The target was methylmalonyl-CoA epimerase.

Target sequence: MIKGVDQIAIAVKDLEQAKRFYGEVLGLPMVHTEVLEEERVKVALFKVGQVEIELLEGIGEENPVAKFLAKRGEGLHHISLEVEDLEGTLVRLEKAGVPLIDKVPRKGASGTMVAFLHPQGCHGVLIELVEKRAG

Starting minibinder: SRARAVRLIRRLRRARDRSRSPRIRRELASFADRLASVLRLYDERAGSPDADAFEDILDHFVIKFAREARAVERQQ

A model of the two together, with the target as the first chain:
Amino acid sequence: MIKGVDQIAIAVKDLEQAKRFYGEVLGLPMVHTEVLEEERVKVALFKVGQVEIELLEGIGEENPVAKFLAKRGEGLHHISLEVEDLEGTLVRLEKAGVPLIDKVPRKGASGTMVAFLHPQGCHGVLIELVEKRAG
Amino acid sequence: SRARAVRLIRRLRRARDRSRSPRIRRELASFADRLASVLRLYDERAGSPDADAFEDILDHFVIKFAREARAVERQQ
Repeated sequence: MIKGVDQIAIAVKDLEQAKRFYGEVLGLPMVHTEVLEEERVKVALFKVGQVEIELLEGIGEENPVAKFLAKRGEGLHHISLEVEDLEGTLVRLEKAGVPLIDKVPRKGASGTMVAFLHPQGCHGVLIELVEKRAG
Repeated sequence: SRARAVRLIRRLRRARDRSRSPRIRRELASFADRLASVLRLYDERAGSPDADAFEDILDHFVIKFAREARAVERQQ
């Protein structure tokens, strides 16, 4: 079942201003920042307990984040939810009629298993389910 | 976009082939195959009323897997 939020991703127009808000105003620790040059996306990651807040800014206009901003403005880009039994959760969701992108767990980074829900069943929000290995 | 997804798939597969770690090779292959599957869904939904949603999904996966591939490669 759902254990909690793993990640919240937010599209922003000005990453440096957003870094000051989350880092200095809200007092959250920044754990990583990078530039994805080929994708023309800047990323900054902040930690809140077990939750990672990911801030995304596009460089110029020809990139996925700029397209998102043009259509929807600044705001929620996607959510990642941690689950304990991904395969069982997917079976229950499919029986409930929830549209799925992934009907079976797929490998993610660092030994995780992941599956994406279809945003049409999630009020337009892209939701990822993540099962982490037992620590 | 579609073009960025294609380029990233190729990049992931080249990085897979260069890695000496069997675990990293499997992870990069998985990312490339996942992105290719999403690209097929995007292509299937072109021209449909929900095509815009699938373009957003494709673009999201491009960002996600570009990030995750870098994180995986740092483990070498």

Every structure and binding effect described here was predicted by computation, not measured.

In the prediction, E55Y rendered the binder about as sticky toward the target as before. E55, on helix 3, had formed a salt bridge with target K67, which the tyrosine only grazed. A new bridge from binder R7 to target E62 may have offset the loss. The starting design remained the current lead.

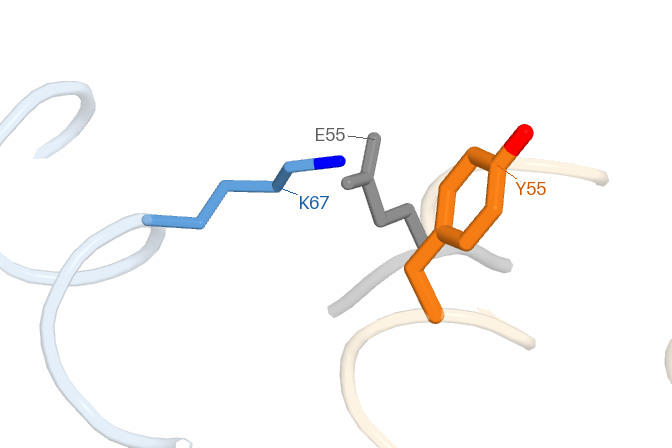
E55Y beside target K67, with the old side chain gray, the new one orange and the target residue blue. Each close-up shows one of several predicted models, with close polar atoms joined by dashes; the text goes by what most predictions agree on, which may be fewer bonds.

Per the model, F31Y+H60F+Q75E probably lowered affinity, and it was dropped. On helix 3, F60 still lay against target H77, H78, F116 and L126, but could not make histidine's hydrogen bond to H78. Y31 stayed on target A109, and E75 lost a faint contact with target S110. The missing bond may have mattered, but no mutation was tested alone.

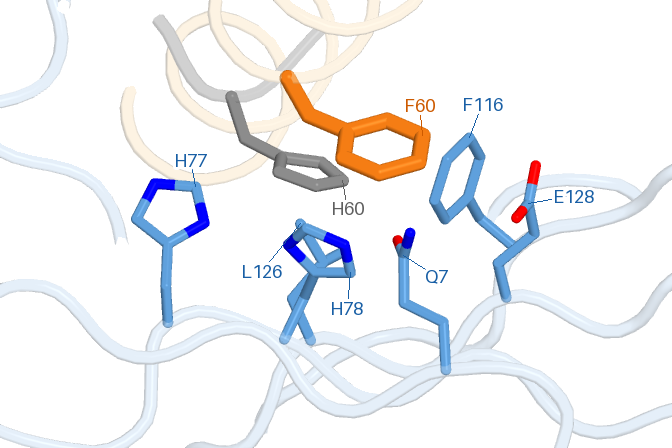
H60F among target H77, H78, F116 and L126.

The L41R mutant looked like an improvement in the model and became the current lead. On helix 2, a leucine that hardly reached target I101 gave way to a salt bridge with target D102, which binder R34 released as the pose shifted. R34 instead met target K107 and the G108 backbone. These gains apparently outweighed placing R41 near the positive target R106.

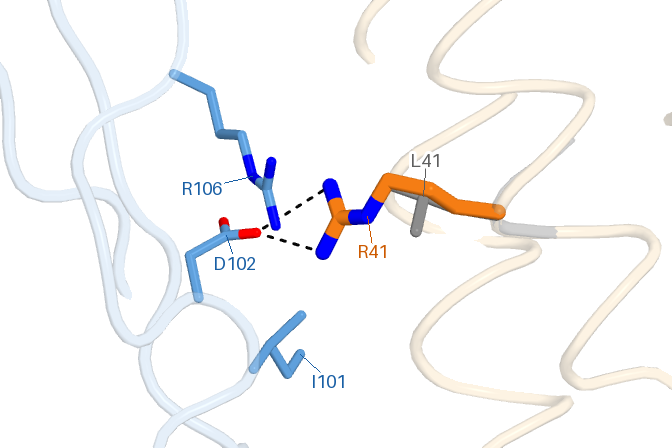
L41R near target I101, D102 and R106, with the old binder laid onto the new pose.

As computed, I57S+A66K rendered the binder far less sticky, and it was discarded. In the current lead, I57 rested on hydrophobic target I101, F116 and L126, and A66 on target E39. The variant could not be placed reliably, so lost hydrophobic packing at 57 and crowding at 66 were only possible explanations.

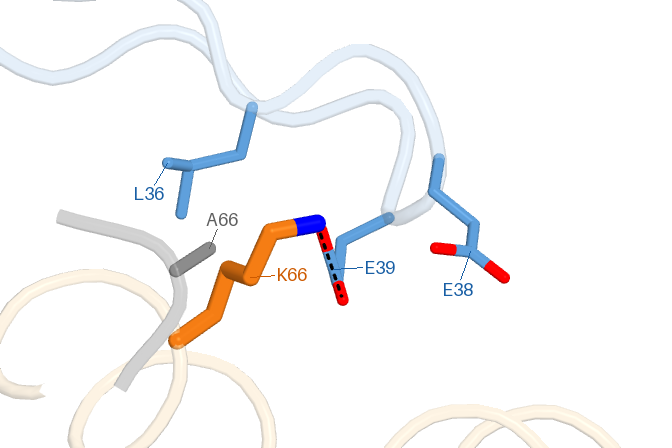
A66K with target L36, E38 and E39.

Per the model, I63Q+K64H+E68H probably cut affinity sharply, leaving the current lead in place. Binder I63 had nestled against target V41, L56 and P64, K64 had bonded to target Q7 and E54, and E68 to target S110. No dependable pose emerged. Making a hydrophobic contact polar and replacing a long, charged lysine could both have hurt.

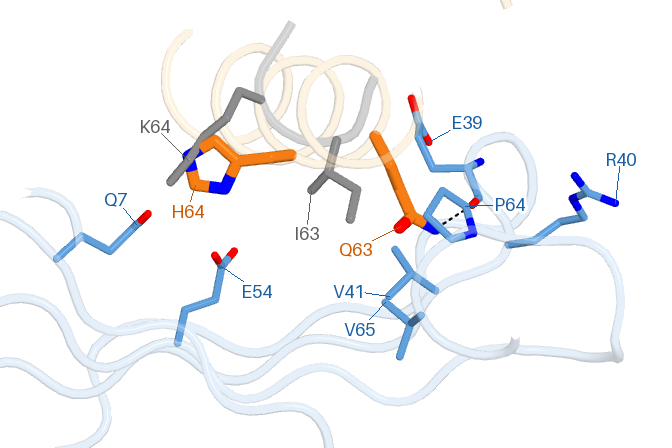
I63Q+K64H with target Q7, V41, E54 and P64.

The R4F+R11K mutant looked like a gain in predicted affinity and became the current lead. On helix 1, F4 traded a backbone hydrogen bond to target N63 for broader packing across target E39, R40, E62, N63 and P64. K11 bridged both target E38 and E39, where arginine had bridged only E39. Either mutation could have supplied the benefit.

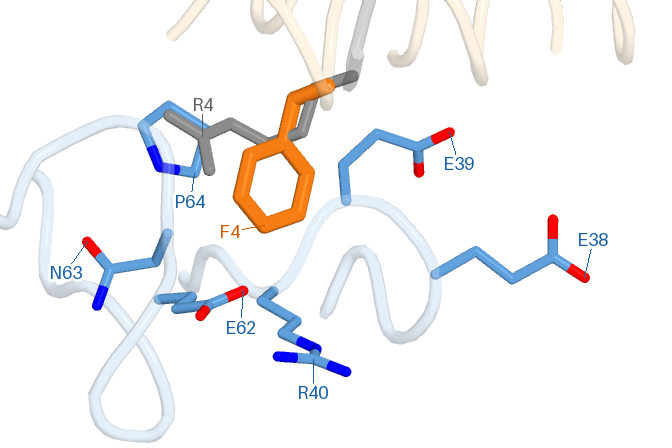
R4F with target E39, R40, E62, N63 and P64.

In the calculation, H60L+E68N+R70N rendered the binder stickier, and all three helix 3 mutations were carried forward. L60 kept contact with target H78 and F116 while giving up hydrogen bonds to H78 and E128, suggesting that a modest hydrophobic side chain sufficed there. N68 bonded to the backbone of target A109 instead of S110. N70 replaced salt bridges to target E34 and E37 with a hydrogen bond to E34, which also gained a bridge from binder R74. The contacts did not single out a cause.

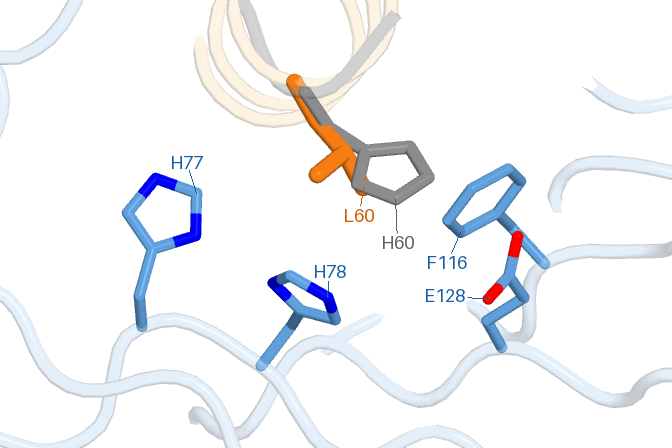
H60L with target H77, H78, F116 and E128.

By the model's estimate, S37E+D50E+F54W probably lowered affinity, and it was not kept. Lengthening the binder's loop residue D50 removed its hydrogen bond to target H118. E37 found no stable partner, W54 sat on target I101 as phenylalanine had, and binder K11 lost its bridge to target E39. The lost polar contacts were plausible causes.

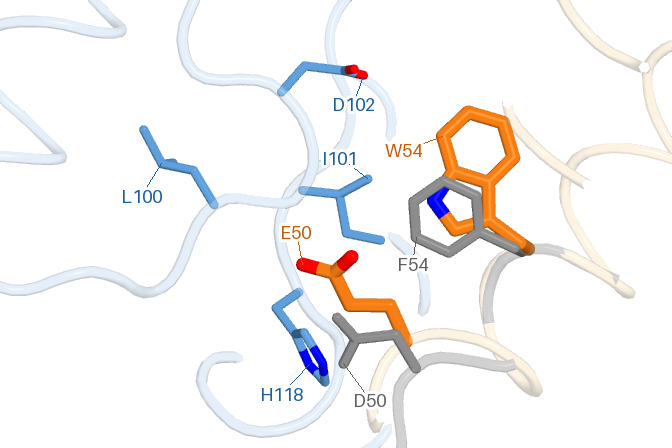
F54W+D50E with target L100, I101, D102 and H118.

The D50P mutant looked like a step backward in the prediction and was set aside. Proline lost the hydrogen bond to target H118 and made no lasting contact of its own. This single mutation suggested that the aspartate's bond mattered, although proline may also have constrained the loop.

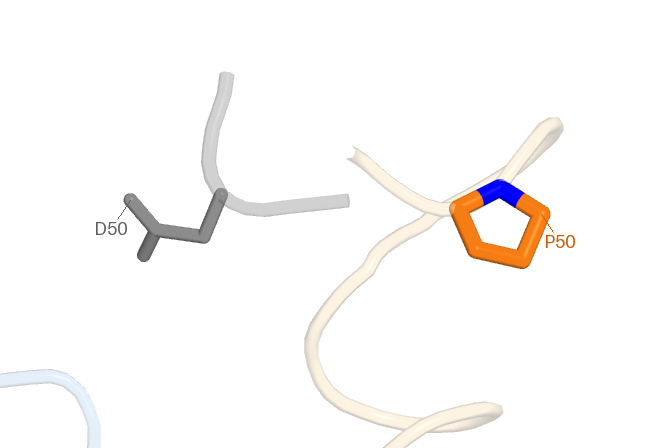
D50P, with the old binder laid onto the new pose and no target residue near enough to draw.

As modelled, K11R+F31Y+R34Y+Q75A rendered the binder less sticky, so the current lead stood. Position 11 lost its bridges to target E38 and E39, and Y34 lacked arginine's hydrogen bond to the target G108 backbone. A new bond from Y31 to target S110 apparently did not compensate. Position 75 had no stable target contact in either form.

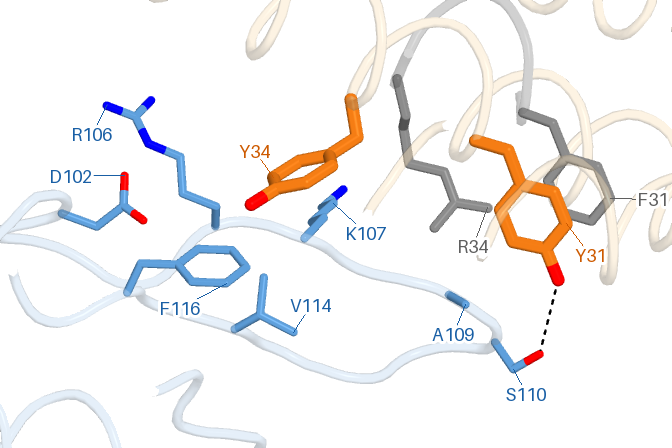
R34Y+F31Y with target R106, K107, A109 and S110.

Per the model, A53S+E55G+L60Q+F61Y probably weakened binding, and it was dropped. S53 stayed on target P119 and Q60 gained a hydrogen bond to target E128. However, Y61 lost touch with target G108 and A109, and G55 gave up the bridge to target K67. Since E55Y had shed that bridge without clear cost, glycine's tendency to loosen helices, or the accompanying mutations, seemed likelier explanations.

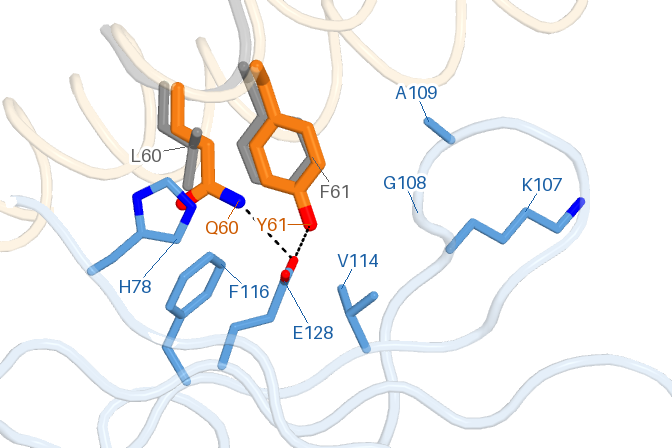
F61Y+L60Q with target H78, G108, A109, F116 and E128.

Honestly, the E27D+F31W mutant looked like a wash in the model, and it was not adopted. On helix 2, position 27 had no stable target partner before or after. W31 hydrogen-bonded to the backbone of target A109, a residue phenylalanine had only brushed. Losing binder K11's bridge to target E39 and binder R67's contact with target V43 may have cancelled that gain.

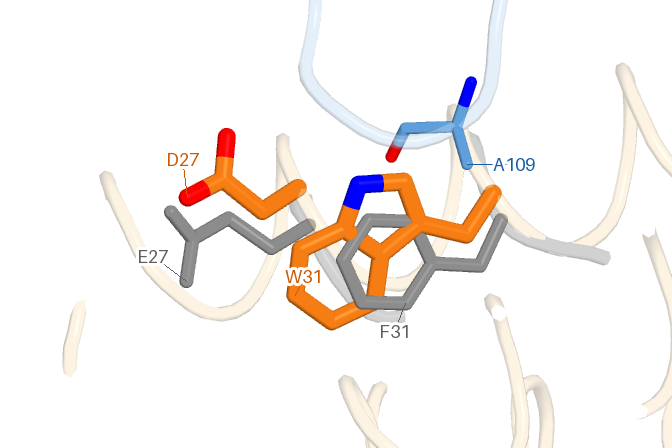
F31W+E27D with target A109.

In the prediction, R34Y+Q75A rendered the binder less sticky, and the current lead was retained. Y34 lay against target K107 and G108 without the backbone hydrogen bond, and binder N68 again lost its bond to target A109. Because position 75 made no stable contact, replacing R34 was the likelier cause.

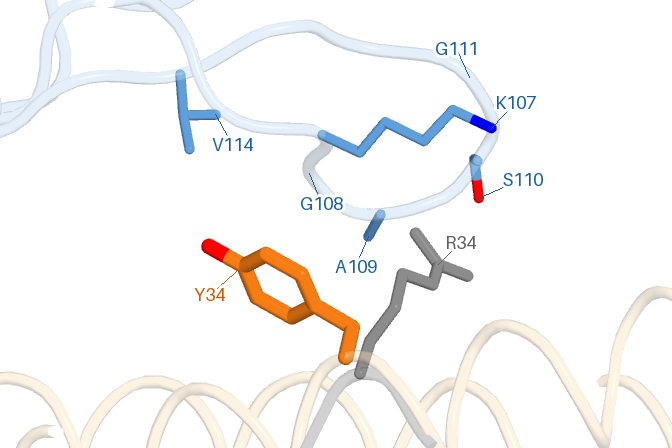
R34Y with target K107, G108 and A109.

According to the model, K11R+S37E+D50E probably lowered affinity, and it was discarded. E37 gained a salt bridge to target R106, but R11 lost the bridge to target E38, and E50 merely skimmed target H118. The result again fitted a preference for the shorter aspartate at 50, without isolating it.

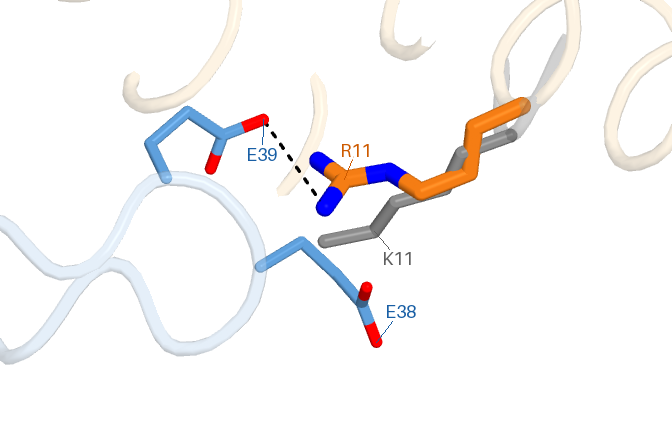
K11R with target E38 and E39.

The L8F+A53L+I57V mutant looked like a setback for predicted binding and was not kept. F8 leaned more fully on target E39 and L53 extended to target I101 and H118, while the smaller V57 no longer reached I101. Binder K64 and N68 also lost their contacts with target A109. The added bulk apparently did not repay those losses.

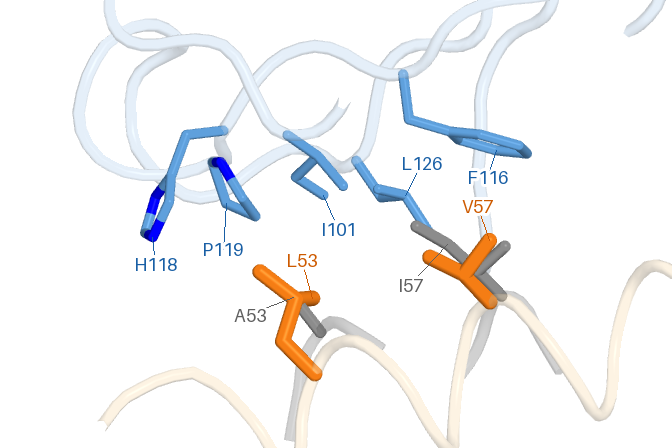
I57V+A53L with target I101, F116, H118, P119 and L126.

As computed, K11R+F31W+A53D+F54W rendered the binder stickier, making this variant the current lead. D53 added a hydrogen bond to target Q120, and both D53 and W54 met target H118. W31 lay on target G108 and bonded to the K107 backbone. Position 11 lost its salt bridges, and binder R34 took over the bridge to target D102 from binder R41. Only A53D had not already appeared in a neutral or weaker variant, making it a plausible contributor, though the mutations may have worked together.

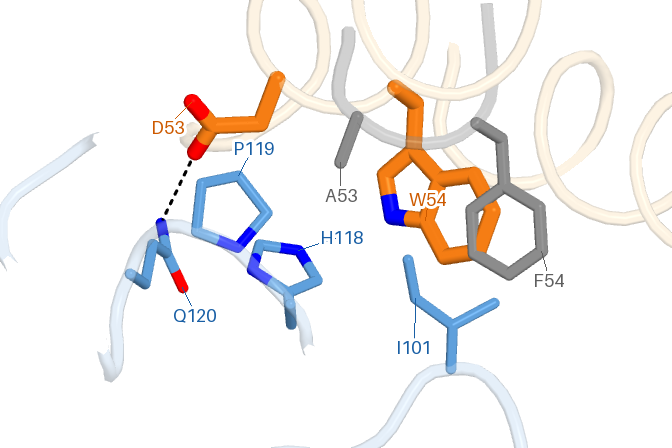
A53D+F54W with target I101, H118, P119 and Q120.

That variant was the best overall and was predicted to bind far better than the start. It carried R4F+F31W+L41R+A53D+F54W+H60L+E68N+R70N, with position 11 back at arginine.

Final sequence: SRAFAVRLIRRLRRARDRSRSPRIRRELASWADRLASVLRRYDERAGSPDADDWEDILDLFVIKFARNANAVERQQ

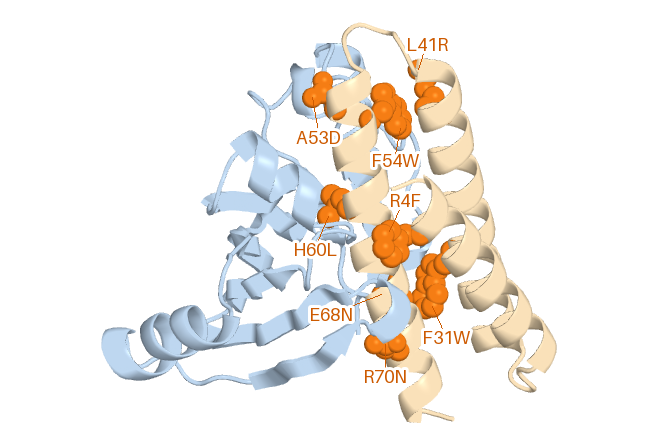
The final complex, with the target pale blue, the binder pale orange and side chains that differ from the start as orange spheres.

The predictions favored a binder whose helix 3 laid hydrophobic I57, L60, F61 and I63 across target I101, F116, L126, H78, L56 and P64. Complementary charges surrounded this patch: binder K64, R67 and R74 paired with target E128, E54 and E34, and binder D56 with target K71. Near target H118 and Q120, the best design used short hydrogen-bonding aspartates at 50 and 53 beside an aromatic residue at 54. It also placed aromatic F4 on target P64, W31 on target G108, and arginines at 34 and 41 toward target D102. Only L41R improved predicted binding as a single mutation; the other gains came in groups.

The predictions argued against replacing binder D50 or putting tyrosine at 34. They disfavored most strongly the combinations that made binder I57 or I63 polar while also altering A66, or K64 and E68. An extra hydrogen bond or salt bridge did not reliably help when established contacts were lost along with it.